Mutations in a minibinder designed against a TonB C-terminal domain

The target was a TonB C-terminal domain-containing protein from Burkholderiales, and the sequence used may represent only one domain. The site considered comprised β-strands and neighboring loops, with both nonpolar and charged side chains.

Target sequence: MPSAGPASTAPATDGSTAPAAAAPPARIDLPSASAAYLSNPPPPYPPLSRRLGEQGKVVVRVRIEADGTASAAEVRTSSGFERLDQAALQTVLRWKYVPGKRNGVPEAMWYLIPIQFVLE

Starting binder, 70 residues: SFAEELRALFEQLIRGGRYSKREVMREFQKFFNERAAGMSPAEQDKAEEEFQEILIELFFKYGFFFEDEQ

Modelled complex:
Amino acid sequence: MPSAGPASTAPATDGSTAPAAAAPPARIDLPSASAAYLSNPPPPYPPLSRRLGEQGKVVVRVRIEADGTASAAEVRTSSGFERLDQAALQTVLRWKYVPGKRNGVPEAMWYLIPIQFVLE
Amino acid sequence: SFAEELRALFEQLIRGGRYSKREVMREFQKFFNERAAGMSPAEQDKAEEEFQEILIELFFKYGFFFEDEQ
């Protein structure tokens, strides 16, 4: 097999750049919002929500483009308080992301982001 | 099951406090891709959503935030 180092690439193939014939399921890397170099600040706690004691967990579904920007966001699971949900939505739309990748190639993907609002 | 294995992997990685969130996510993505190999695109989409839901469950249980430290 050593003589066939590129045989796994089927060098008997015309050395063509990956004819799609080898489409085993792609290696998928999910997007990320948490890399330290992104400097994504948490959503600000809405002052009225803090005063009213509103807390909760919200899951936001975000469309992360191949360039690492968010193009859409929607609430997947509400915190129970619209004000908290909106703060989360507005924030995640401003964040920067490591884009999702398919076989190392950036690709637009949906990503679920949990955000928790708790009072000390 | 997939969910049980993933929970066990997560607790193993984080219980000792030895791994950063980034390292945990790297191991999780590796686990997902090993299991997703051979799935059809439709099966991968479903598995991807389930994987993310389990990550969210674990994230809330152990208090991981979107801004991770080292």

All structures and binding changes described here were computational predictions, not experimental observations. The starting binder could not be placed reliably on the target. Each variant was made from, and compared with, the best design so far, and all mutations were in the binder.

1. K to R at position 21 (helix 2) and Q to M at position 44 (helix 3) were together predicted to be neutral. One kept a positive charge and the other removed a polar amide. Placement remained uncertain, and neither was kept.

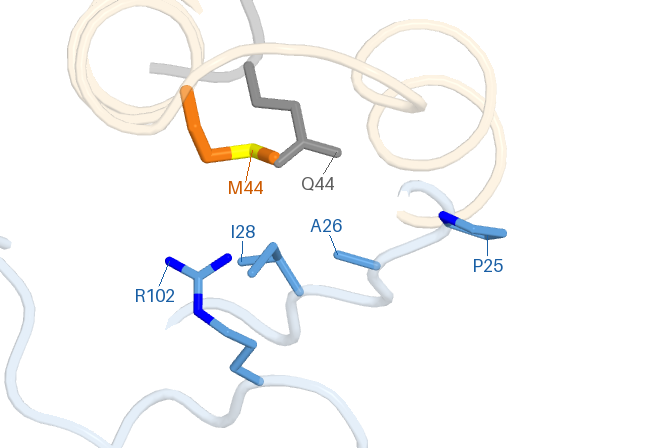
Q to M at position 44 near target I28 and R102, with the old side chain gray, the new one orange and target residues blue. Throughout, dashed lines are the polar contacts of just the one model drawn; only those that persist from model to model count as bonds in the text.

2. E to D at position 53 (helix 3), with F to Y at position 66 and E to A at position 67 (both in the terminal loop), was predicted to be neutral. Binder D53 formed a salt bridge with target R76, Y66 lay against target residues including W95 and I113, and A67 made little contact. These contacts brought no clear advantage, and the starting design stayed.

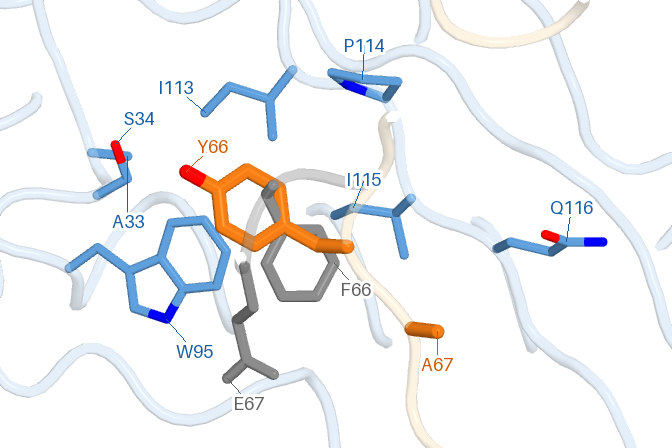
F to Y at position 66 and E to A at position 67 near target W95, I113 and P114, with the old binder overlaid on the new pose.

3. F to H at position 59 (helix 3) was predicted to be beneficial and was carried forward. The binder now took a defined position, with H59 against target P114. Both side chains have flat rings, so the smaller, more polar histidine may have suited this spot better, although the contact alone did not explain why.

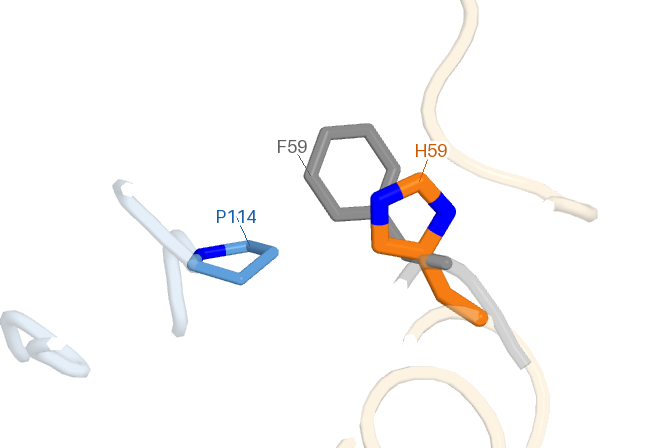
F to H at position 59 beside target P114.

4. The combination of N to Y at position 33 (helix 2), F to L at position 60 (helix 3) and E to M at position 69 (loop) was predicted to be strongly deleterious. Reliable placement was lost. Binder N33 had hydrogen-bonded to the backbone of target I28, and F60 had covered target K57, V59 and P114, whereas E69 had no stable contact. Either of the first two mutations could have been responsible.

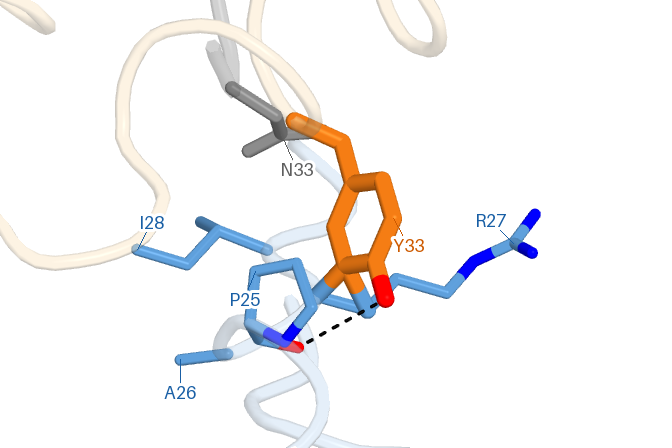
N to Y at position 33 near target R27 and I28.

5. For F to L at position 51 (helix 3), the predicted effect was deleterious. Leucine still met target L30, but binder Q44 lost its packing with target I28, and binder F66 with target P114. The larger aromatic ring may have helped seat the binder as a whole.

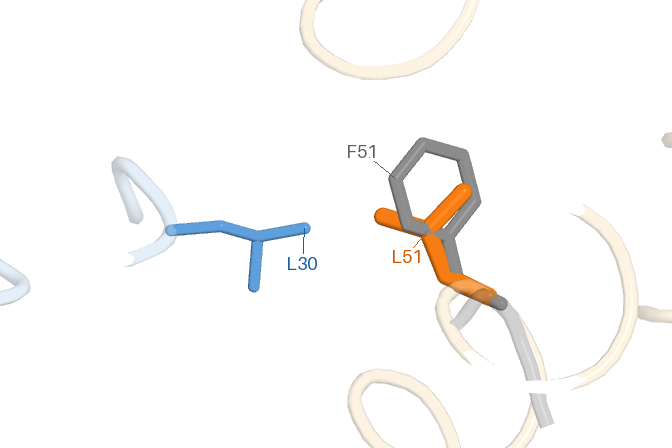
F to L at position 51 beside target L30.

6. H to S at position 59 was predicted to be deleterious. Serine did not maintain contact with target P114, and the binder shifted. Binder F65 replaced F66 against that proline, while binder Q44 and E48 lost their packing with target I28. Polarity alone was apparently insufficient here, and histidine's reach probably mattered too.

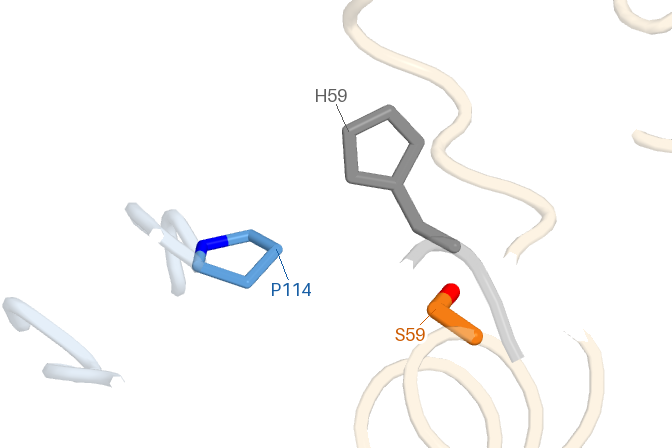
H to S at position 59 near target P114.

7. Three mutations in helix 3, E to R at position 48, Q to R at position 52 and I to F at position 56, were jointly predicted to be strongly deleterious. The binder no longer had a dependable position. Its E48 had formed a salt bridge with target R102, its Q52 had hydrogen-bonded to the backbone of target W110 and L112, and its I56 had rested on target V59, L112 and P114. Charge repulsion, broken hydrogen bonds and crowding were all possible causes.

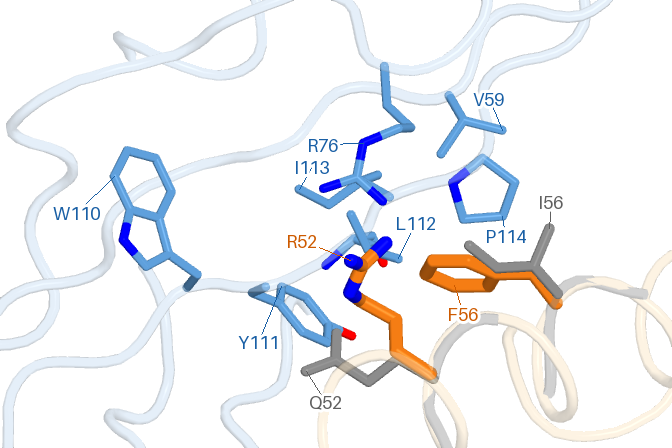
Q to R at position 52 and I to F at position 56 near target W110, L112 and P114, with the variant overlaid on the earlier pose.

8. Q to S at position 44, F to L at position 60 and E to D at position 69 gave a variant predicted to be deleterious. Binder S44 lacked glutamine's hydrogen bond to target R102 and its packing with target I28. Binder L60 retained target K57 but lost V59 and P114, while D69 only grazed target Q116. The shorter side chains at positions 44 and 60 probably left the interface less well filled.

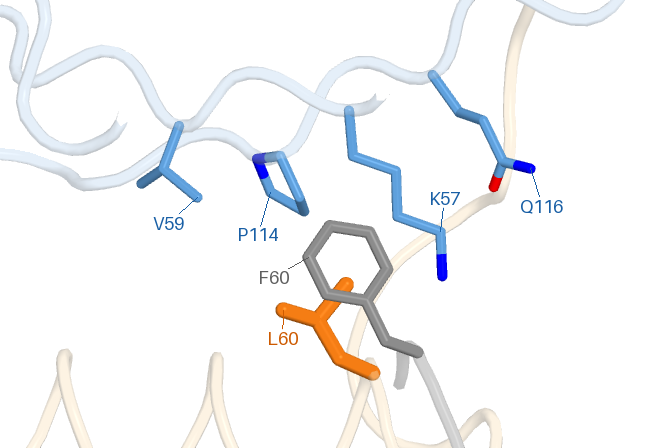
F to L at position 60 near target K57, V59 and P114.

9. Q to M at position 29 and A to I at position 36, both in helix 2, were predicted to be strongly beneficial and were carried forward. The old residues had made only glancing contacts, whereas M29 lay against target L30 and I36 against target I28. Burying these nonpolar loop residues plausibly outweighed the losses elsewhere: binder Q44 and E48 no longer covered target I28, and E48 lost its salt bridge with target R102. Neither mutation was tested alone.

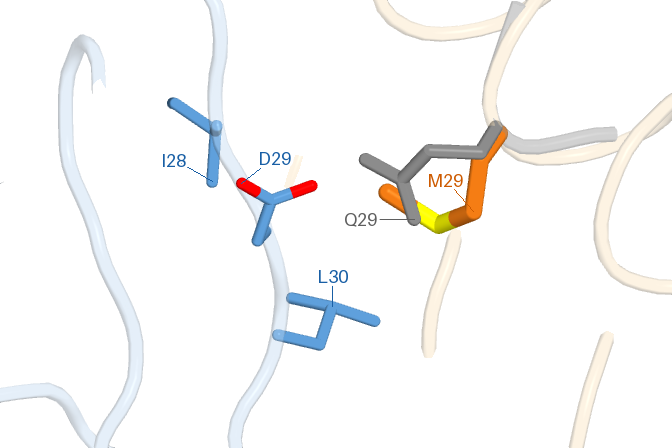
Q to M at position 29 beside target I28, D29 and L30.

10. Pairing I to V at position 56 with F to H at position 66 was predicted to be deleterious. Binder V56 kept isoleucine's contacts with target V59, L112 and P114, but H66 did not preserve phenylalanine's contact with target P114. This suggested position 66 as the likelier cause.

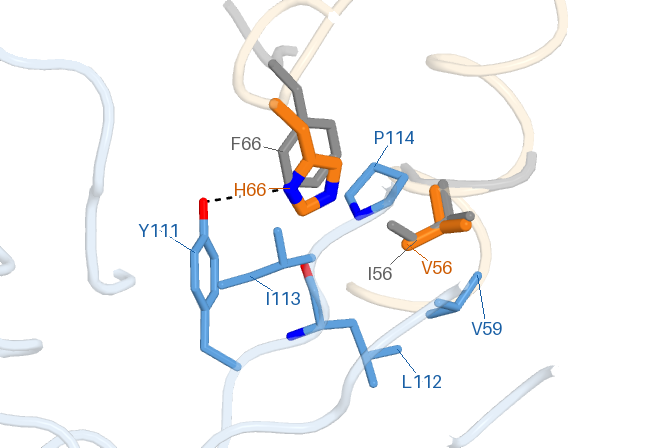
I to V at position 56 and F to H at position 66 near target V59, L112 and P114.

11. The predicted effect of F to R at position 32 (helix 2) with Q to F at position 52 was strongly deleterious. The binder could not be positioned reliably. Arginine put a charge where binder F32 had covered target I28, and phenylalanine could not supply the side-chain hydrogen bonds of Q52 to the target backbone. Either change may have sufficed.

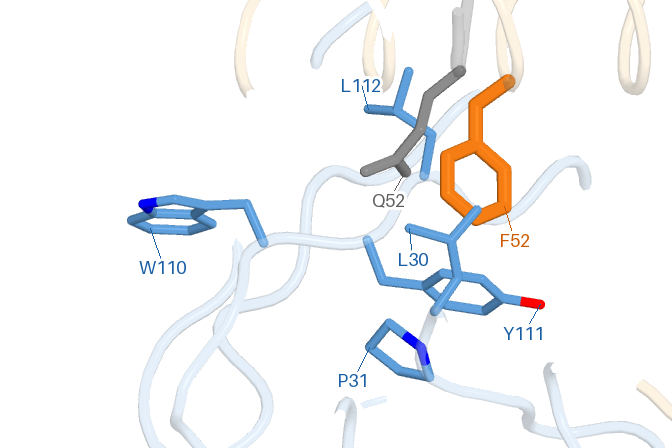
Q to F at position 52 near target L30, W110 and L112.

12. E to K at position 48, I to V at position 56 and E to Q at position 67 were together predicted to be beneficial, and all were carried forward. The binder shifted, and its D68 gained contact with target S34. Binder K48, replacing a glutamate that by then made little contact, lay against target I28, presumably through its hydrocarbon stem, despite the nearby positive charge of target R102. Binder V56 kept the same partners, and Q67 remained marginal. No single mutation could be credited, but valine was evidently tolerated.

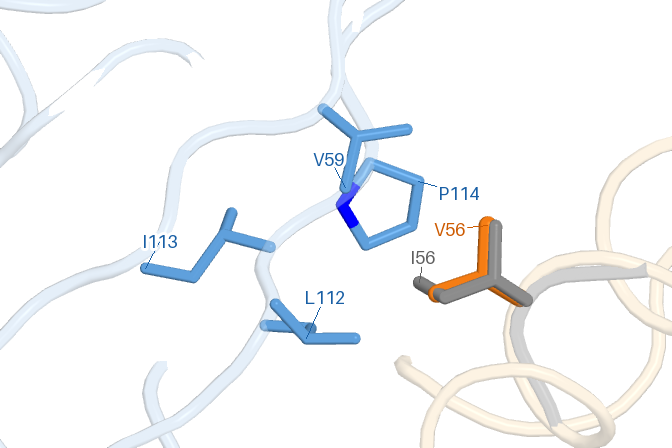
I to V at position 56 beside target V59, L112 and P114.

13. On its own, F to E at position 60 was predicted to be strongly deleterious. Glutamate still touched target K57 but lost target V59 and P114, and binder D68 left target S34. Although a lysine lay nearby, this patch appeared to need broad nonpolar coverage more than an opposite charge, consistent with the losses seen with leucine.

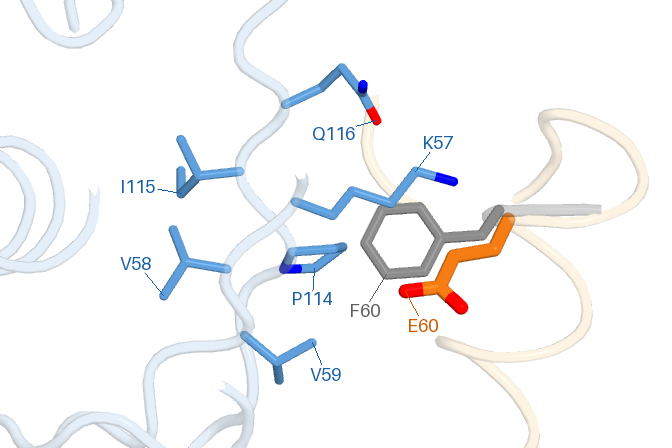
F to E at position 60 near target K57, V59 and P114.

14. E to L at position 27 (helix 2), N to D at position 33 and F to L at position 66 were predicted to be strongly deleterious in combination. Position 27 stayed off the interface. Binder D33, lacking asparagine's donor group, lost the hydrogen bond to target I28, and L66 lost phenylalanine's contacts with target Y111 and P114. These losses probably outweighed a new contact between binder I36 and target A26.

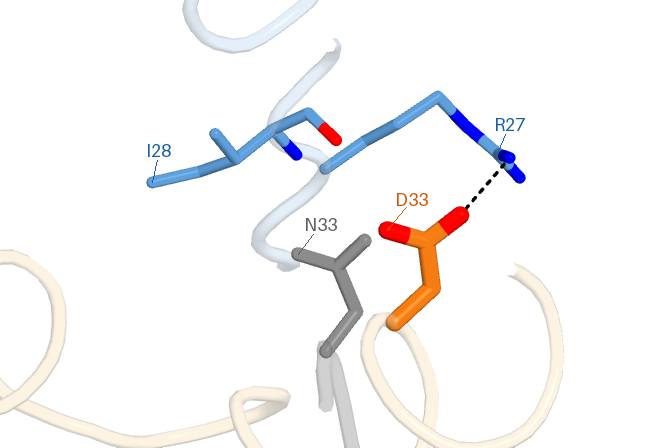
N to D at position 33 beside target R27 and I28.

15. Three loop mutations, Y to L at position 19, E to Q at position 69 and Q to K at position 70, were predicted to be neutral and were not kept. None of these positions engaged the target consistently, before or after. Binder D68 lost its contact with target S34 at no evident cost.

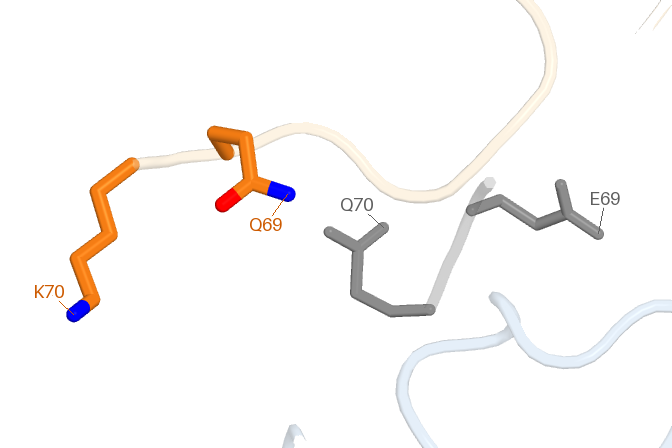
E to Q at position 69 and Q to K at position 70, with the old binder overlaid on the new pose and no target residue near enough to draw.

16. Charge reversal by E to R at position 69 was predicted to be neutral and was not kept. Arginine only brushed target P42 and Q116, while binder Q67 replaced D68 against target S34. Charge at this peripheral position seemed to matter little.

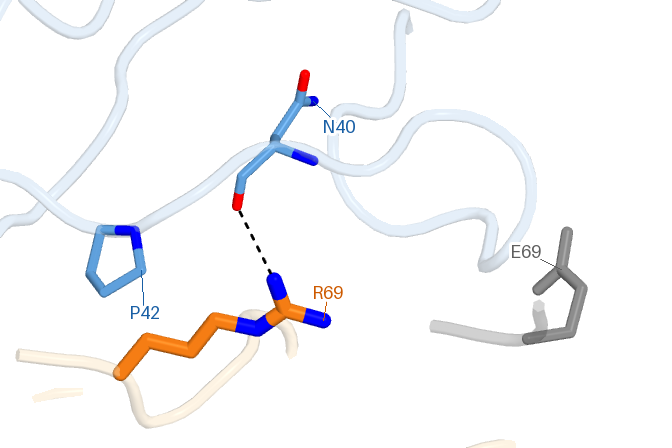
E to R at position 69 near target N40 and P42, with the old binder overlaid on the new pose.

17. R to K at position 26 (helix 2), F to P at position 66 and E to L at position 69 were collectively predicted to be strongly deleterious. Position 26 had no lasting contact, and binder L69 only skimmed the target. Binder P66 lost the contacts with target Y111 and P114, the likeliest cause, and may also have constrained the loop.

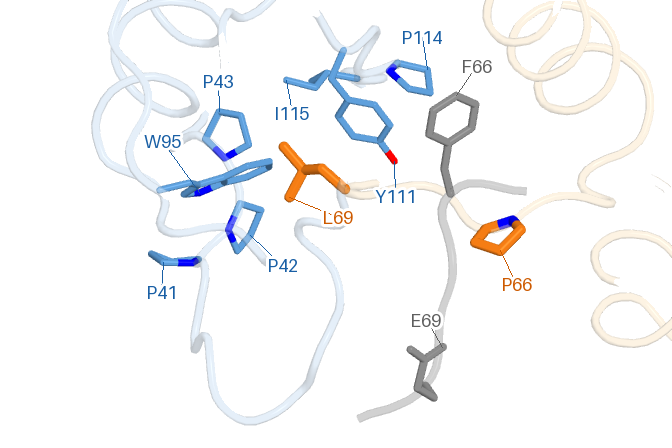
F to P at position 66 and E to L at position 69 near target P42, Y111 and P114.

18. With E to D at position 27, F to L at position 66 and E to S at position 69, the predicted effect was strongly deleterious. The binder shifted, and L66 again failed to hold target Y111 and P114. Positions 27 and 69 had no stable contacts in either design, which implicated the loss of phenylalanine without isolating it.

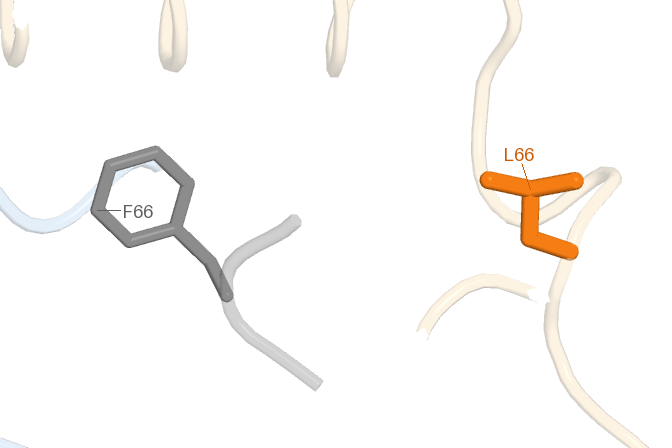
F to L at position 66, with the old binder overlaid on the new pose and no target residue near enough to draw.

The best design overall was variant 12, which accumulated the mutations of variants 3, 9 and 12. It was predicted to bind far better than the start, with a confidently modelled interface.

Final binder sequence: SFAEELRALFEQLIRGGRYSKREVMREFMKFFNERIAGMSPAEQDKAKEEFQEILVELHFKYGFFFQDEQ

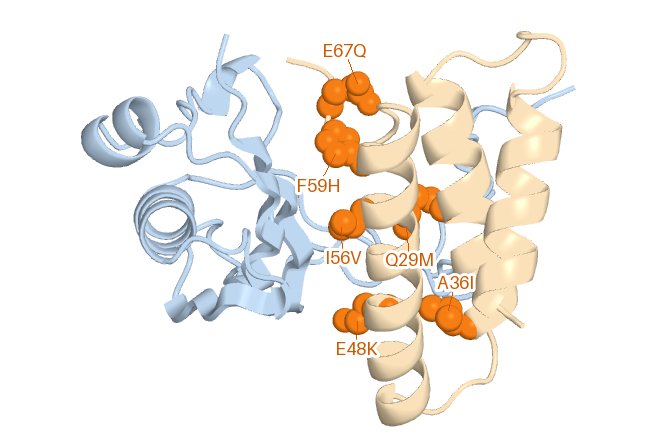
The final complex, with the target pale blue, the binder pale orange and side chains differing from the start as orange spheres.

The predictions favored covering two nonpolar regions of the target. Its loop residues I28 and L30 were served by hydrophobic binder residues M29, F32, I36 and F51, along with K48. Its strand surface around V59, Y111, L112 and P114 was served by valine or isoleucine at binder position 56, histidine at 59 and phenylalanine at 60 and 66. Amides at binder positions 33 and 52 hydrogen-bonded to the target backbone. Binder Q44 hydrogen-bonded to target R102, and the acidic E49 and E53 paired with target R76, with E49 also reaching R61, although none of these polar contacts was tested in isolation.

Single mutations argued against leucine at binder position 51, serine or phenylalanine at 59, and glutamate at 60. Combined mutations suggested, less directly, avoiding the loss of the amides at 33 and 52, a charge at 32, leucine at 60, and histidine, leucine or proline at 66. Changes at binder positions 19, 69 and 70 offered no predicted gain.